The starting design is an antibody Fv against an RCK N-terminal domain-containing protein from Bacillaceae. All structures and binding changes here are computed, not measured in the lab.

Target: MGNVLIIGKGNLYTSVISSNSFRTRAFDVLSYKQYFKSLYNTENGNRRIDNQIEMEKELLVYNKVYIISDSINEGFELITFFSKLGTRKIIVATQCSRDYQLYKKLGAKLVYISKPGSSSYSWLTNHL

Starting design: VH: QVQLVQSGAEVKKPGASVKVSCKASGYISNTRSLNWVRQAPGQGLEWMGWIIPSVGYADYAQKVQGRVTMTADTSTSTAYMDLRSLRSDDTAVYYCARPRPDTPSRAFSVWGQGTTVTVSS VL: DIVMTQTPLSLSVTPGQPASISCKSSQSLLDTEGDDNLYWYLQKPGQPPQLLIYEASNRASGVPDRFSGSGSGTDFTLKISRVEAEDVGIYYCMQNLYDRATFGQGTKVEIK

Computed backbone of the complex, before any changes:
């Protein structure tokens, strides 16, 4: 079911998951906050190994992931996570053109730059 | 638990360079940034930049852009901050800081003990 | 740059009395997930800063419940319900909304 995940936070993420482009197909969605919370179920602040393994099992089904974050640090964390899982296509969308080369270096297969105020995200349908 | 241990105090002359180290022990993630923050005597905290150790990518505060290089050696769990062309107003305590696993990535929840750098003629 | 402004810059408190520190930002720190990217630190004399409050109102592990944070958007407050001698030091607010952190000027808290 659903081989495509959209994960992230911020204005672009919110706009994408509310868009007509998003509604034309079935995408699974995960916020960065939900991702972070799923990794940490600890007494004294230590991350449990079984939480990470369980999250990895749940996310292995996705061969394509769109990472849409307003933070380079959080975006890199997600790129690293899915790269380690062996996700075939890791795609970044950002409103910051200065970060294009960095995201490519960090392991994104594709990087899309979107202007603030856009309401059409044709790159969501390019995976066809 | 995560600990950050920094190199010892340094005394330098104007125009020299200094390289401060920050070694991590305990459980850490190489995907989360390590931040550098300095504090001049009697002054507040000033963020200098961060590095993502696993890839060596760094972003610097505008005030120190061009004079600072941040690097990391993941095999020794050690990060470095190299500040060049030192001036007397670079006299400060230099801290490394990073998030614990149980706090948001933007929090500075673990701090090194600080490294005093004195720049004097 | 997001400017962080603390008031007061110095506070002298009788032991056991409350203290309150204000922090204002030049722009909203509220993100799209409803979290304020505002952090409070205490720097005790001769020590590195230590995290007290993250995301405006959450106490860090091991922080006593006499410390509380409140506020949202641009206006934030740190309260100490009953100041103890160990609470002496300089308190800083910090924002880190876009991974380029800035700090307030600091508020020195002393016991009279």
């Amino acid at each position: 079911m659903g081989n495509v995940l959209i994960i992230g936070k911020g204005n672009l993420y919110t706009s994408v998951i509310s868009s007509n482009s998003f509604r034309t197909r079935a995408f699974d969605v995960l916020s960065y906050k939900q991702y972070f919370k799923s990794l940490y179920n600890t007494e004294n602040g230590n991350r449990r190994i079984d939480n990470q393994i369980e999250m990895e099992k749940e996310l292995l089904v996705y061969n394509k992931v769109y990472i849409i974050s307003d933070s380079i640090n959080e975006g890199f964390e997600l790129i690293t996570f899915f790269s380690k899982l062996g996700t075939r296509k890791i795609i970044v969308a950002t409103q910051c053109s200065r970060d294009y080369q960095l995201y490519k270096k960090l392991g994104a297969k594709l990087v899309y730059i979107s202007k603030p105020g856009s309401s059409s995200y044709s790159w969501l349908t390019n995976h066809l | 638990q995560v600990q950050l241990v920094q190199s010892g105090a340094e005394v330098k002359k104007p125009g020299a360079s200094v390289k401060v180290s920050c070694k991590a022990s305990g459980y850490i993630s190489n995907t989360r940034s390590l931040n550098w923050v300095r504090q001049a005597p009697g002054q507040g905290l000033e963020w200098m930049g961060w590095i993502i150790p696993s890839v060596g990518y760094a972003d610097y505060a505008q005030k120190v852009q061009g004079r600072v290089t941040m690097t990391a050696d993941t095999s020794t769990s050690t990060a470095y901050m190299d500040l060049r062309s030192l001036r007397s107003d670079d006299t400060a305590v230099y801290y490394c800081a990073r998030p614990r696993p149980d706090t948001p990535s933007r929090a500075f929840s673990v701090w090194g003990q600080g490294t005093t750098v004195t720049v004097s003629s | 740059d997001i400017v962080m402004t603390q008031t007061p810059l110095s506070l002298s408190v009788t032991p056991g009395q409350p203290a309150s520190i204000s922090c204002k930002s030049s722009q909203s720190l509220l993100d799209t997930e409803g979290d304020d990217n505002l952090y409070w630190y205490l720097q005790k004399p001769g020590q590195p800063p230590q995290l007290l409050i993250y995301e405006a109102s959450n106490r860090a592990s091991g922080v006593p419940d006499r410390f509380s944070g409140s506020g949202s958007g641009t206006d934030f407050t740190l309260k100490i319900s009953r100041v103890e001698a160990e609470d002496v030091g300089i308190y800083y607010c910090m924002q880190n909304l876009y991974d380029r952190a800035t700090f307030g000027q600091g508020t020195k808290v002393e016991i009279k």

Numbering runs sequentially along each chain. Heavy W50, I52, V55 and Y57 in CDR-H2 cover a hydrophobic patch of target I72, F76, L102 and L106. Acidic light D31, E33 and D35 in CDR-L1 pair with target K9 and K33. Light D99 in CDR-L3 hydrogen bonds to target S71 and N73, while heavy R106 in CDR-H3 forms salt bridges with target D70 and E74. Each round edits the best design so far, called the parent.

## Round 1

Heavy Y57->K + P101->I + D102->N ranks far worse than the starting design. In the parent, heavy Y57 rests on target L102 and the heavy P101 backbone bonds to target Y40. The variant cannot be placed reliably, so the responsible edit is unclear.

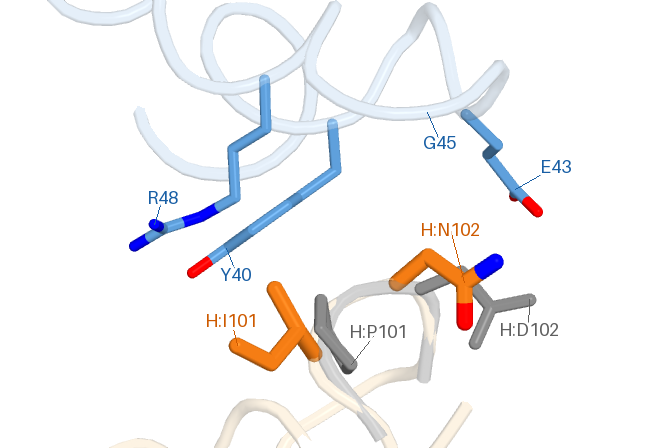
Heavy P101->I + D102->N near target Y40 and G45, with old side chains gray, new ones orange and target residues blue. Dashes in these pictures mark polar contacts in a single prediction; some don't hold up in repeat predictions, and the text doesn't count them.

## Round 2

Heavy T31->S + D102->Y leaves predicted binding about unchanged. The smaller serine keeps target F76 but loses T80, while tyrosine lies against target Y40 and G45, which aspartate only grazes. These effects may cancel, and the parent stays.

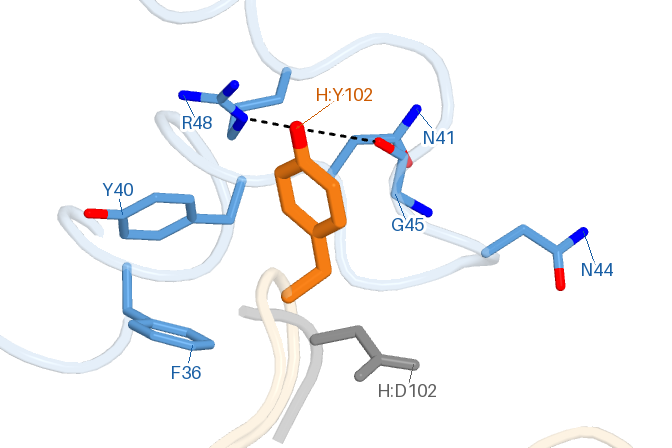
Heavy D102->Y with target F36, Y40 and G45.

## Round 3

With heavy Y27->R + light D35->I, predicted binding is weaker. Heavy Y27 has no stable target contact, whereas light D35 makes a salt bridge to target K33 that isoleucine cannot. That loss is a plausible cause, though the variant's pose is uncertain.

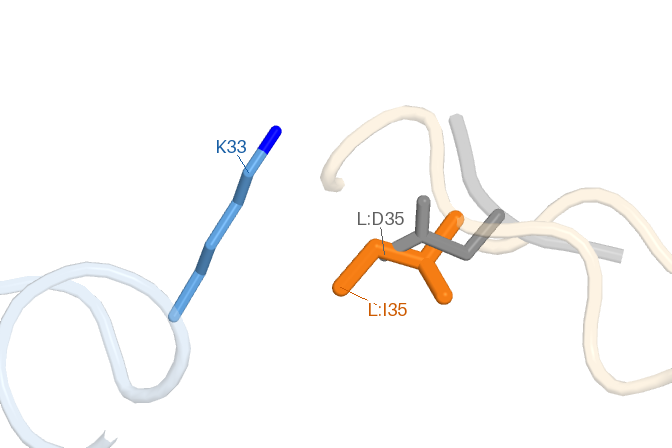
Light D35->I beside target K33.

## Round 4

Heavy Y27->L + light D99->P brings a large predicted loss. Proline cannot reproduce the hydrogen bonds from light D99 to target S71 and N73, and it constrains the backbone. Either could matter, but there is no dependable pose and neither edit is tested alone.

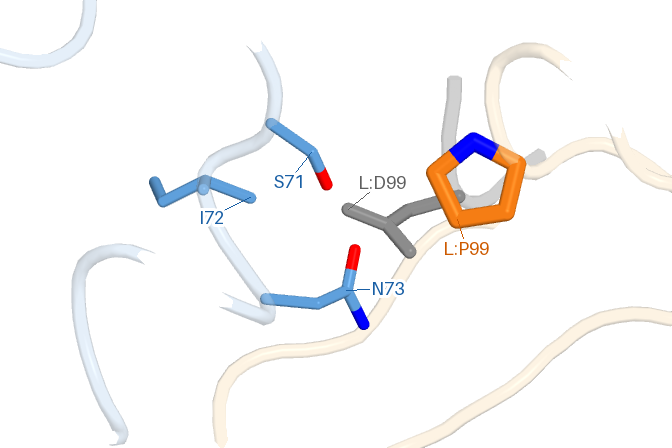
Light D99->P with target S71, I72 and N73.

## Round 5

Heavy P101->D ranks better and becomes the parent. The backbone hydrogen bond to target Y40 disappears, and the aspartate only brushes target F36 and Y40. The contacts do not explain the gain, although removing proline may let CDR-H3 settle differently.

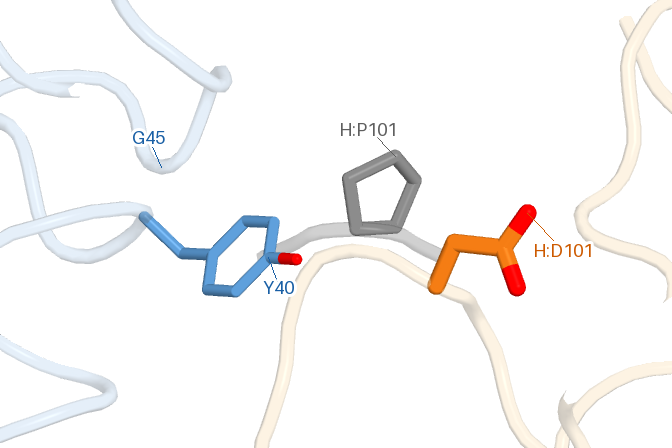
Heavy P101->D near target Y40 and G45.

## Round 6

Light D99->N reduces predicted binding. Asparagine still bonds to target S71 and N73 and adds E74, but loses the bond to the target I72 backbone and the close fit against S71 and I72. A carboxylate probably suits this spot better, since it readily accepts hydrogen bonds from backbone amides where a loop enters a helix.

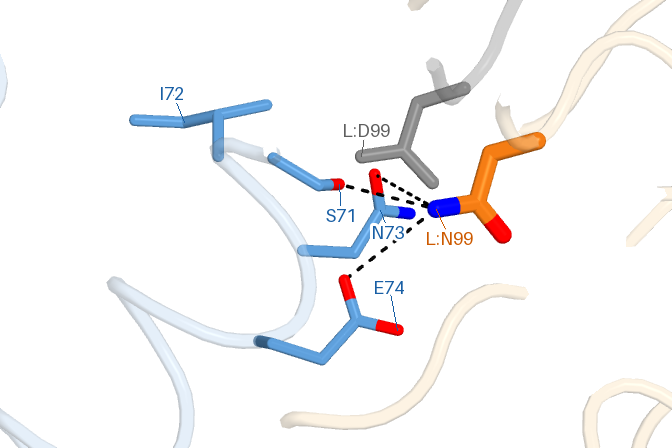
Light D99->N with target S71, I72, N73 and E74.

## Round 7

After heavy I52->F + Y57->R, the modelled interface improves, and both edits carry forward. Isoleucine meets only target F76, while the larger phenylalanine also reaches N73 and E77. Arginine keeps target L102, adds F76 and forms a salt bridge with target D99, despite nearing the like charge of target R98. Broader coverage may explain the gain, but neither edit can be credited separately.

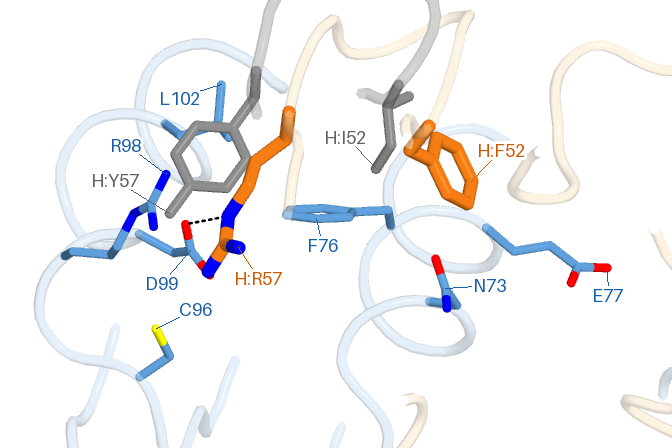
Heavy I52->F + Y57->R among target N73, F76, E77, R98, D99 and L102.

## Round 8

Heavy S109->A ranks about level with the parent and is not kept. Neither side chain contacts the target consistently, which fits the neutral result.

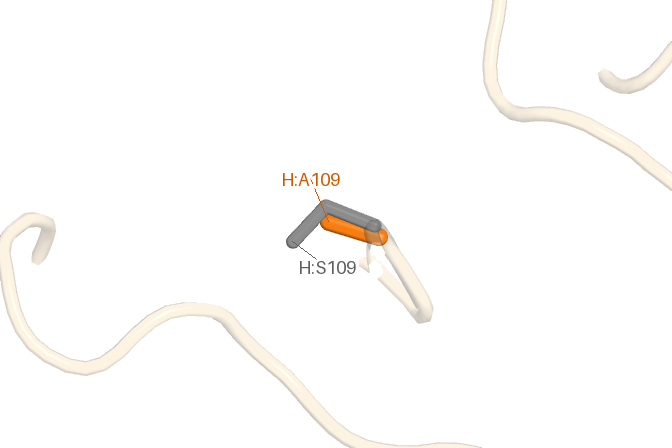
Heavy S109->A, with no target residue near enough to draw.

## Round 9

Heavy R57->Y + light N96->Y + light Y98->I gives a predicted gain, and all three join the parent. Heavy Y57 gives up the salt bridge to target D99, removes the like-charge pairing with target R98, and covers target I72, F76 and L102. Light I98 sits against target S71, where tyrosine only skims D70, and light Y96 gains a faint contact with target N73. Elsewhere, heavy R32 pairs with target E77 and heavy P104 meets target K33. The benefit may be spread across several loops.

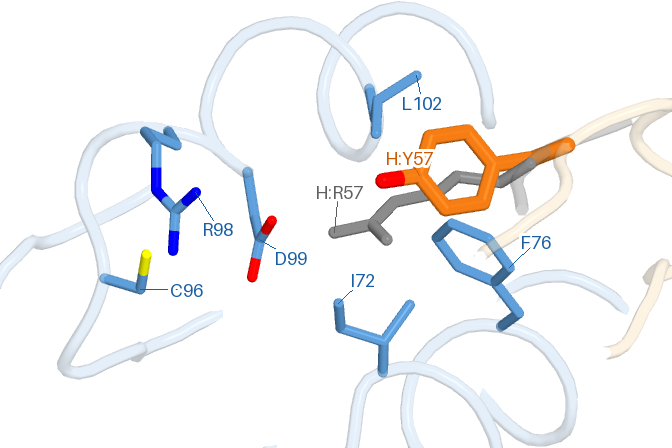
Heavy R57->Y with target I72, F76, R98, D99 and L102.

## Round 10

Predicted binding is essentially unchanged by light E33->D, so the parent stands. The shorter acid loses a hydrogen bond to target S31 but stays against K9 and K33 and still bonds to the K33 backbone. The S31 bond therefore seems dispensable.

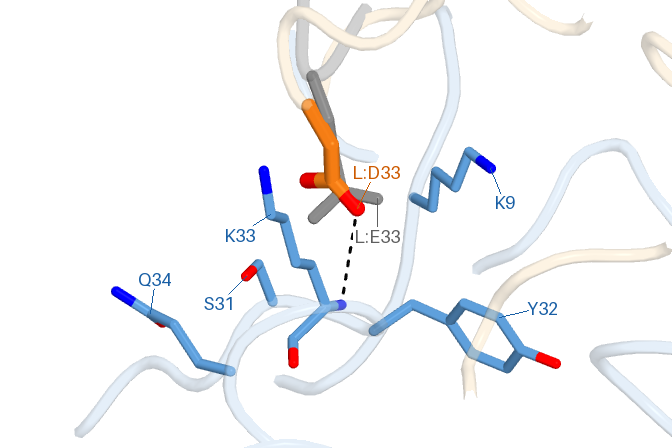
Light E33->D beside target K9, S31 and K33.

## Round 11

The modelled interface deteriorates with heavy T31->R + D102->G. Replacing a marginally engaged threonine with arginine puts positive charge near target R47 and K84, while glycine gives up close contact with target Y40. Heavy P104 and R106 also lose their contacts with target Y32. Repulsion and a looser CDR-H3 could both contribute.

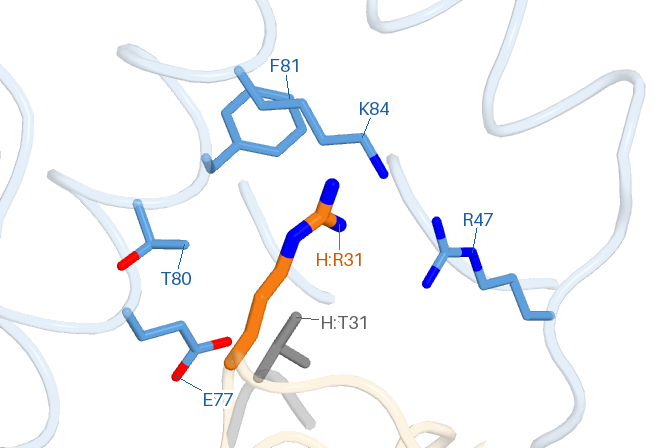
Heavy T31->R near target R47, E77 and K84.

## Round 12

Heavy F52->M + light D99->T makes predicted binding much weaker. Methionine keeps target F76 and trades E77 for N73. Threonine loses the aspartate's hydrogen bonds to target S71, I72 and N73, leaving only glancing contact. Given round 6, the lost network is a likely contributor.

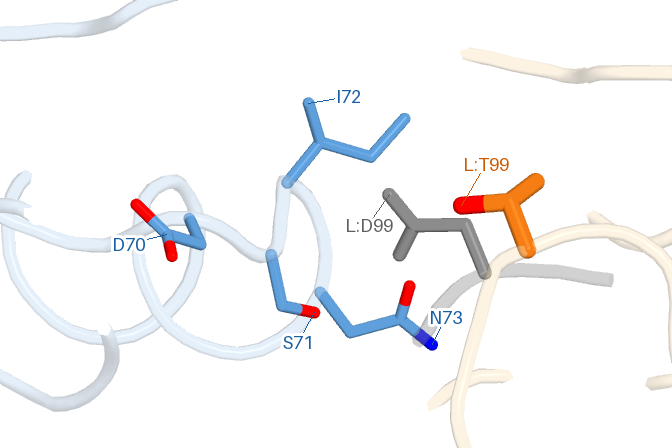
Light D99->T with target D70, S71, I72 and N73.

## Round 13

Light E33->D + N37->S + D99->I ranks far worse. No trustworthy pose emerges, but light E33->D is neutral alone and light N37 has no lasting target contact in the parent. Suspicion falls on light I99, whose side chain cannot hydrogen bond.

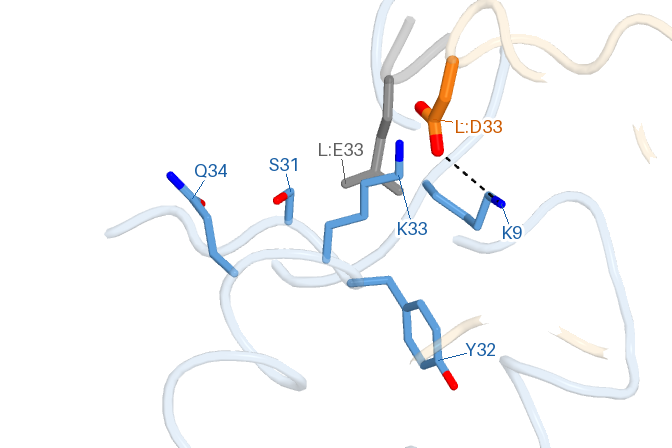
Light E33->D near target K9, S31, Y32 and K33.

## Round 14

Heavy R100->Y produces a predicted loss. Neither residue holds a contact with the target, so the effect is probably indirect, through the shape of CDR-H3. Heavy P104 leaves target Y32 and K33, and heavy R106 loses its bond to target Y32 while gaining a salt bridge with E74.

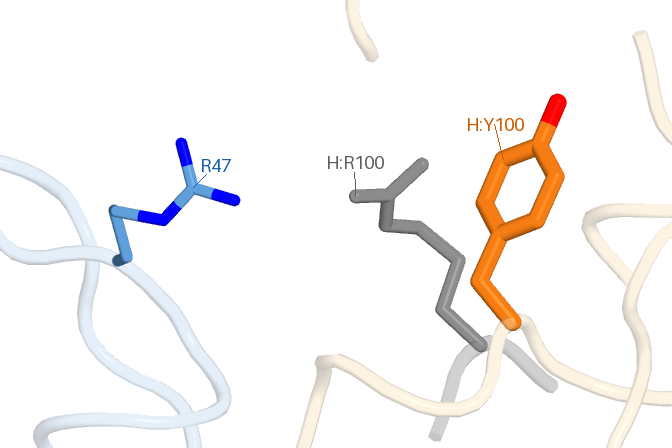
Heavy R100->Y with target R47.

## Round 15

For heavy W50->M + T103->S + R106->L, predicted binding is reduced. Methionine retains target I72 but not N73, and serine, like threonine, only grazes target F36. Leucine stays against target N73 but loses arginine's hydrogen bond to target Y32 and salt bridge with E77. Both the missing ring and the missing charge may count.

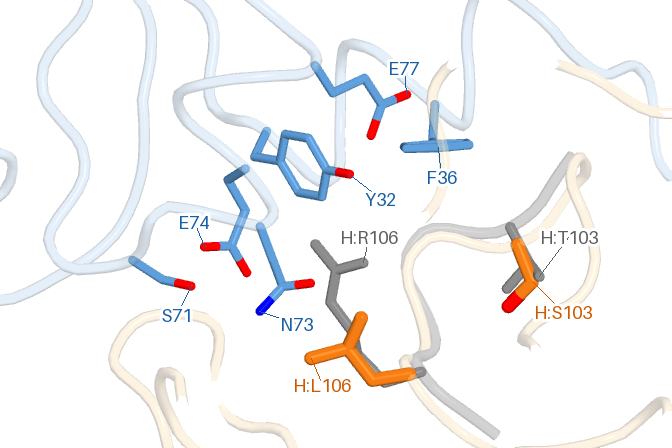
Heavy T103->S + R106->L among target Y32, F36, N73 and E77.

## Round 16

Heavy S33->L + Y57->S + D102->G causes the modelled interface to deteriorate sharply. Leucine swaps a hydrogen bond to target N73 for contact with F76. Heavy S57 keeps target L102 but loses I72 and F76, and glycine scarcely reaches target Y40. The pose shifts, perhaps because several supports go at once.

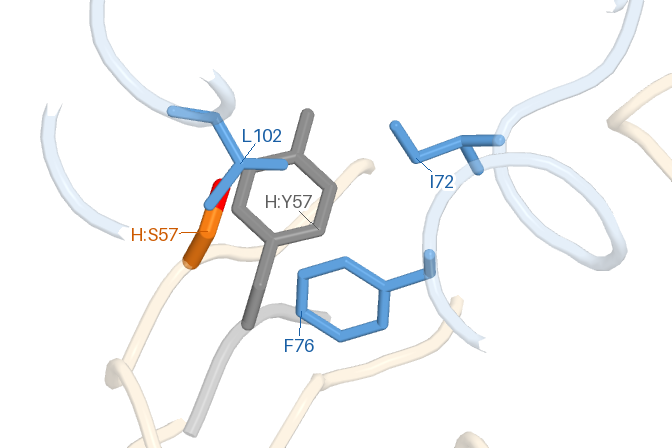
Heavy Y57->S with target I72, F76 and L102.

## The overall best design

The round 9 design ranks best, far above the start, and its interface is predicted with confidence. It carries heavy I52->F + heavy P101->D + light N96->Y + light Y98->I, with heavy position 57 back at tyrosine.

Final design: VH: QVQLVQSGAEVKKPGASVKVSCKASGYISNTRSLNWVRQAPGQGLEWMGWIFPSVGYADYAQKVQGRVTMTADTSTSTAYMDLRSLRSDDTAVYYCARPRDDTPSRAFSVWGQGTTVTVSS VL: DIVMTQTPLSLSVTPGQPASISCKSSQSLLDTEGDDNLYWYLQKPGQPPQLLIYEASNRASGVPDRFSGSGSGTDFTLKISRVEAEDVGIYYCMQYLIDRATFGQGTKVEIK

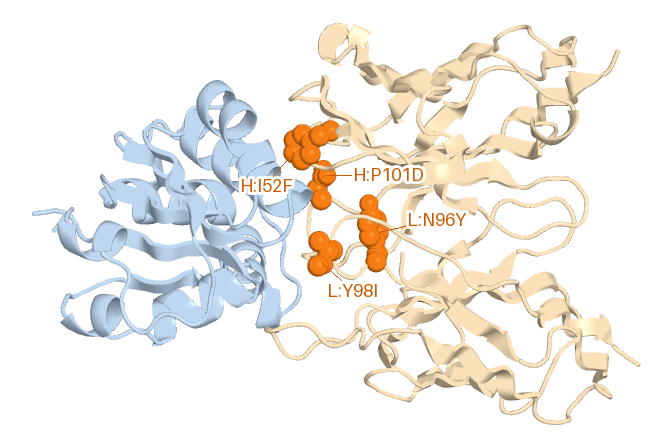
The final complex, with the target pale blue, the binder pale orange and side chains that differ from the start as orange spheres.

## What this target wants

The predictions most clearly favor aspartate at light 99, bonding to target S71, I72 and N73. Even asparagine ranks worse, and the combinations containing proline, threonine or isoleucine there rank far worse. They also favor acids at light 31, 33 and 35 facing target K9 and K33, with either acid tolerated at light 33.

On the heavy chain, the favored design sets aromatic W50, F52 and Y57 over target I72, F76 and L102, small polar S33 against target N73, and R32 and R106 opposite target E77. Support for these comes from contacts and combined edits. Single edits favor heavy D101 over proline and heavy R100 over tyrosine, though neither contacts the target much.

The predictions argue against placing positive charge near target R47 and K84, shrinking the CDR-H2 aromatics, replacing polar anchors with hydrophobic side chains, and pulling CDR-H3 away from target Y32 and K33.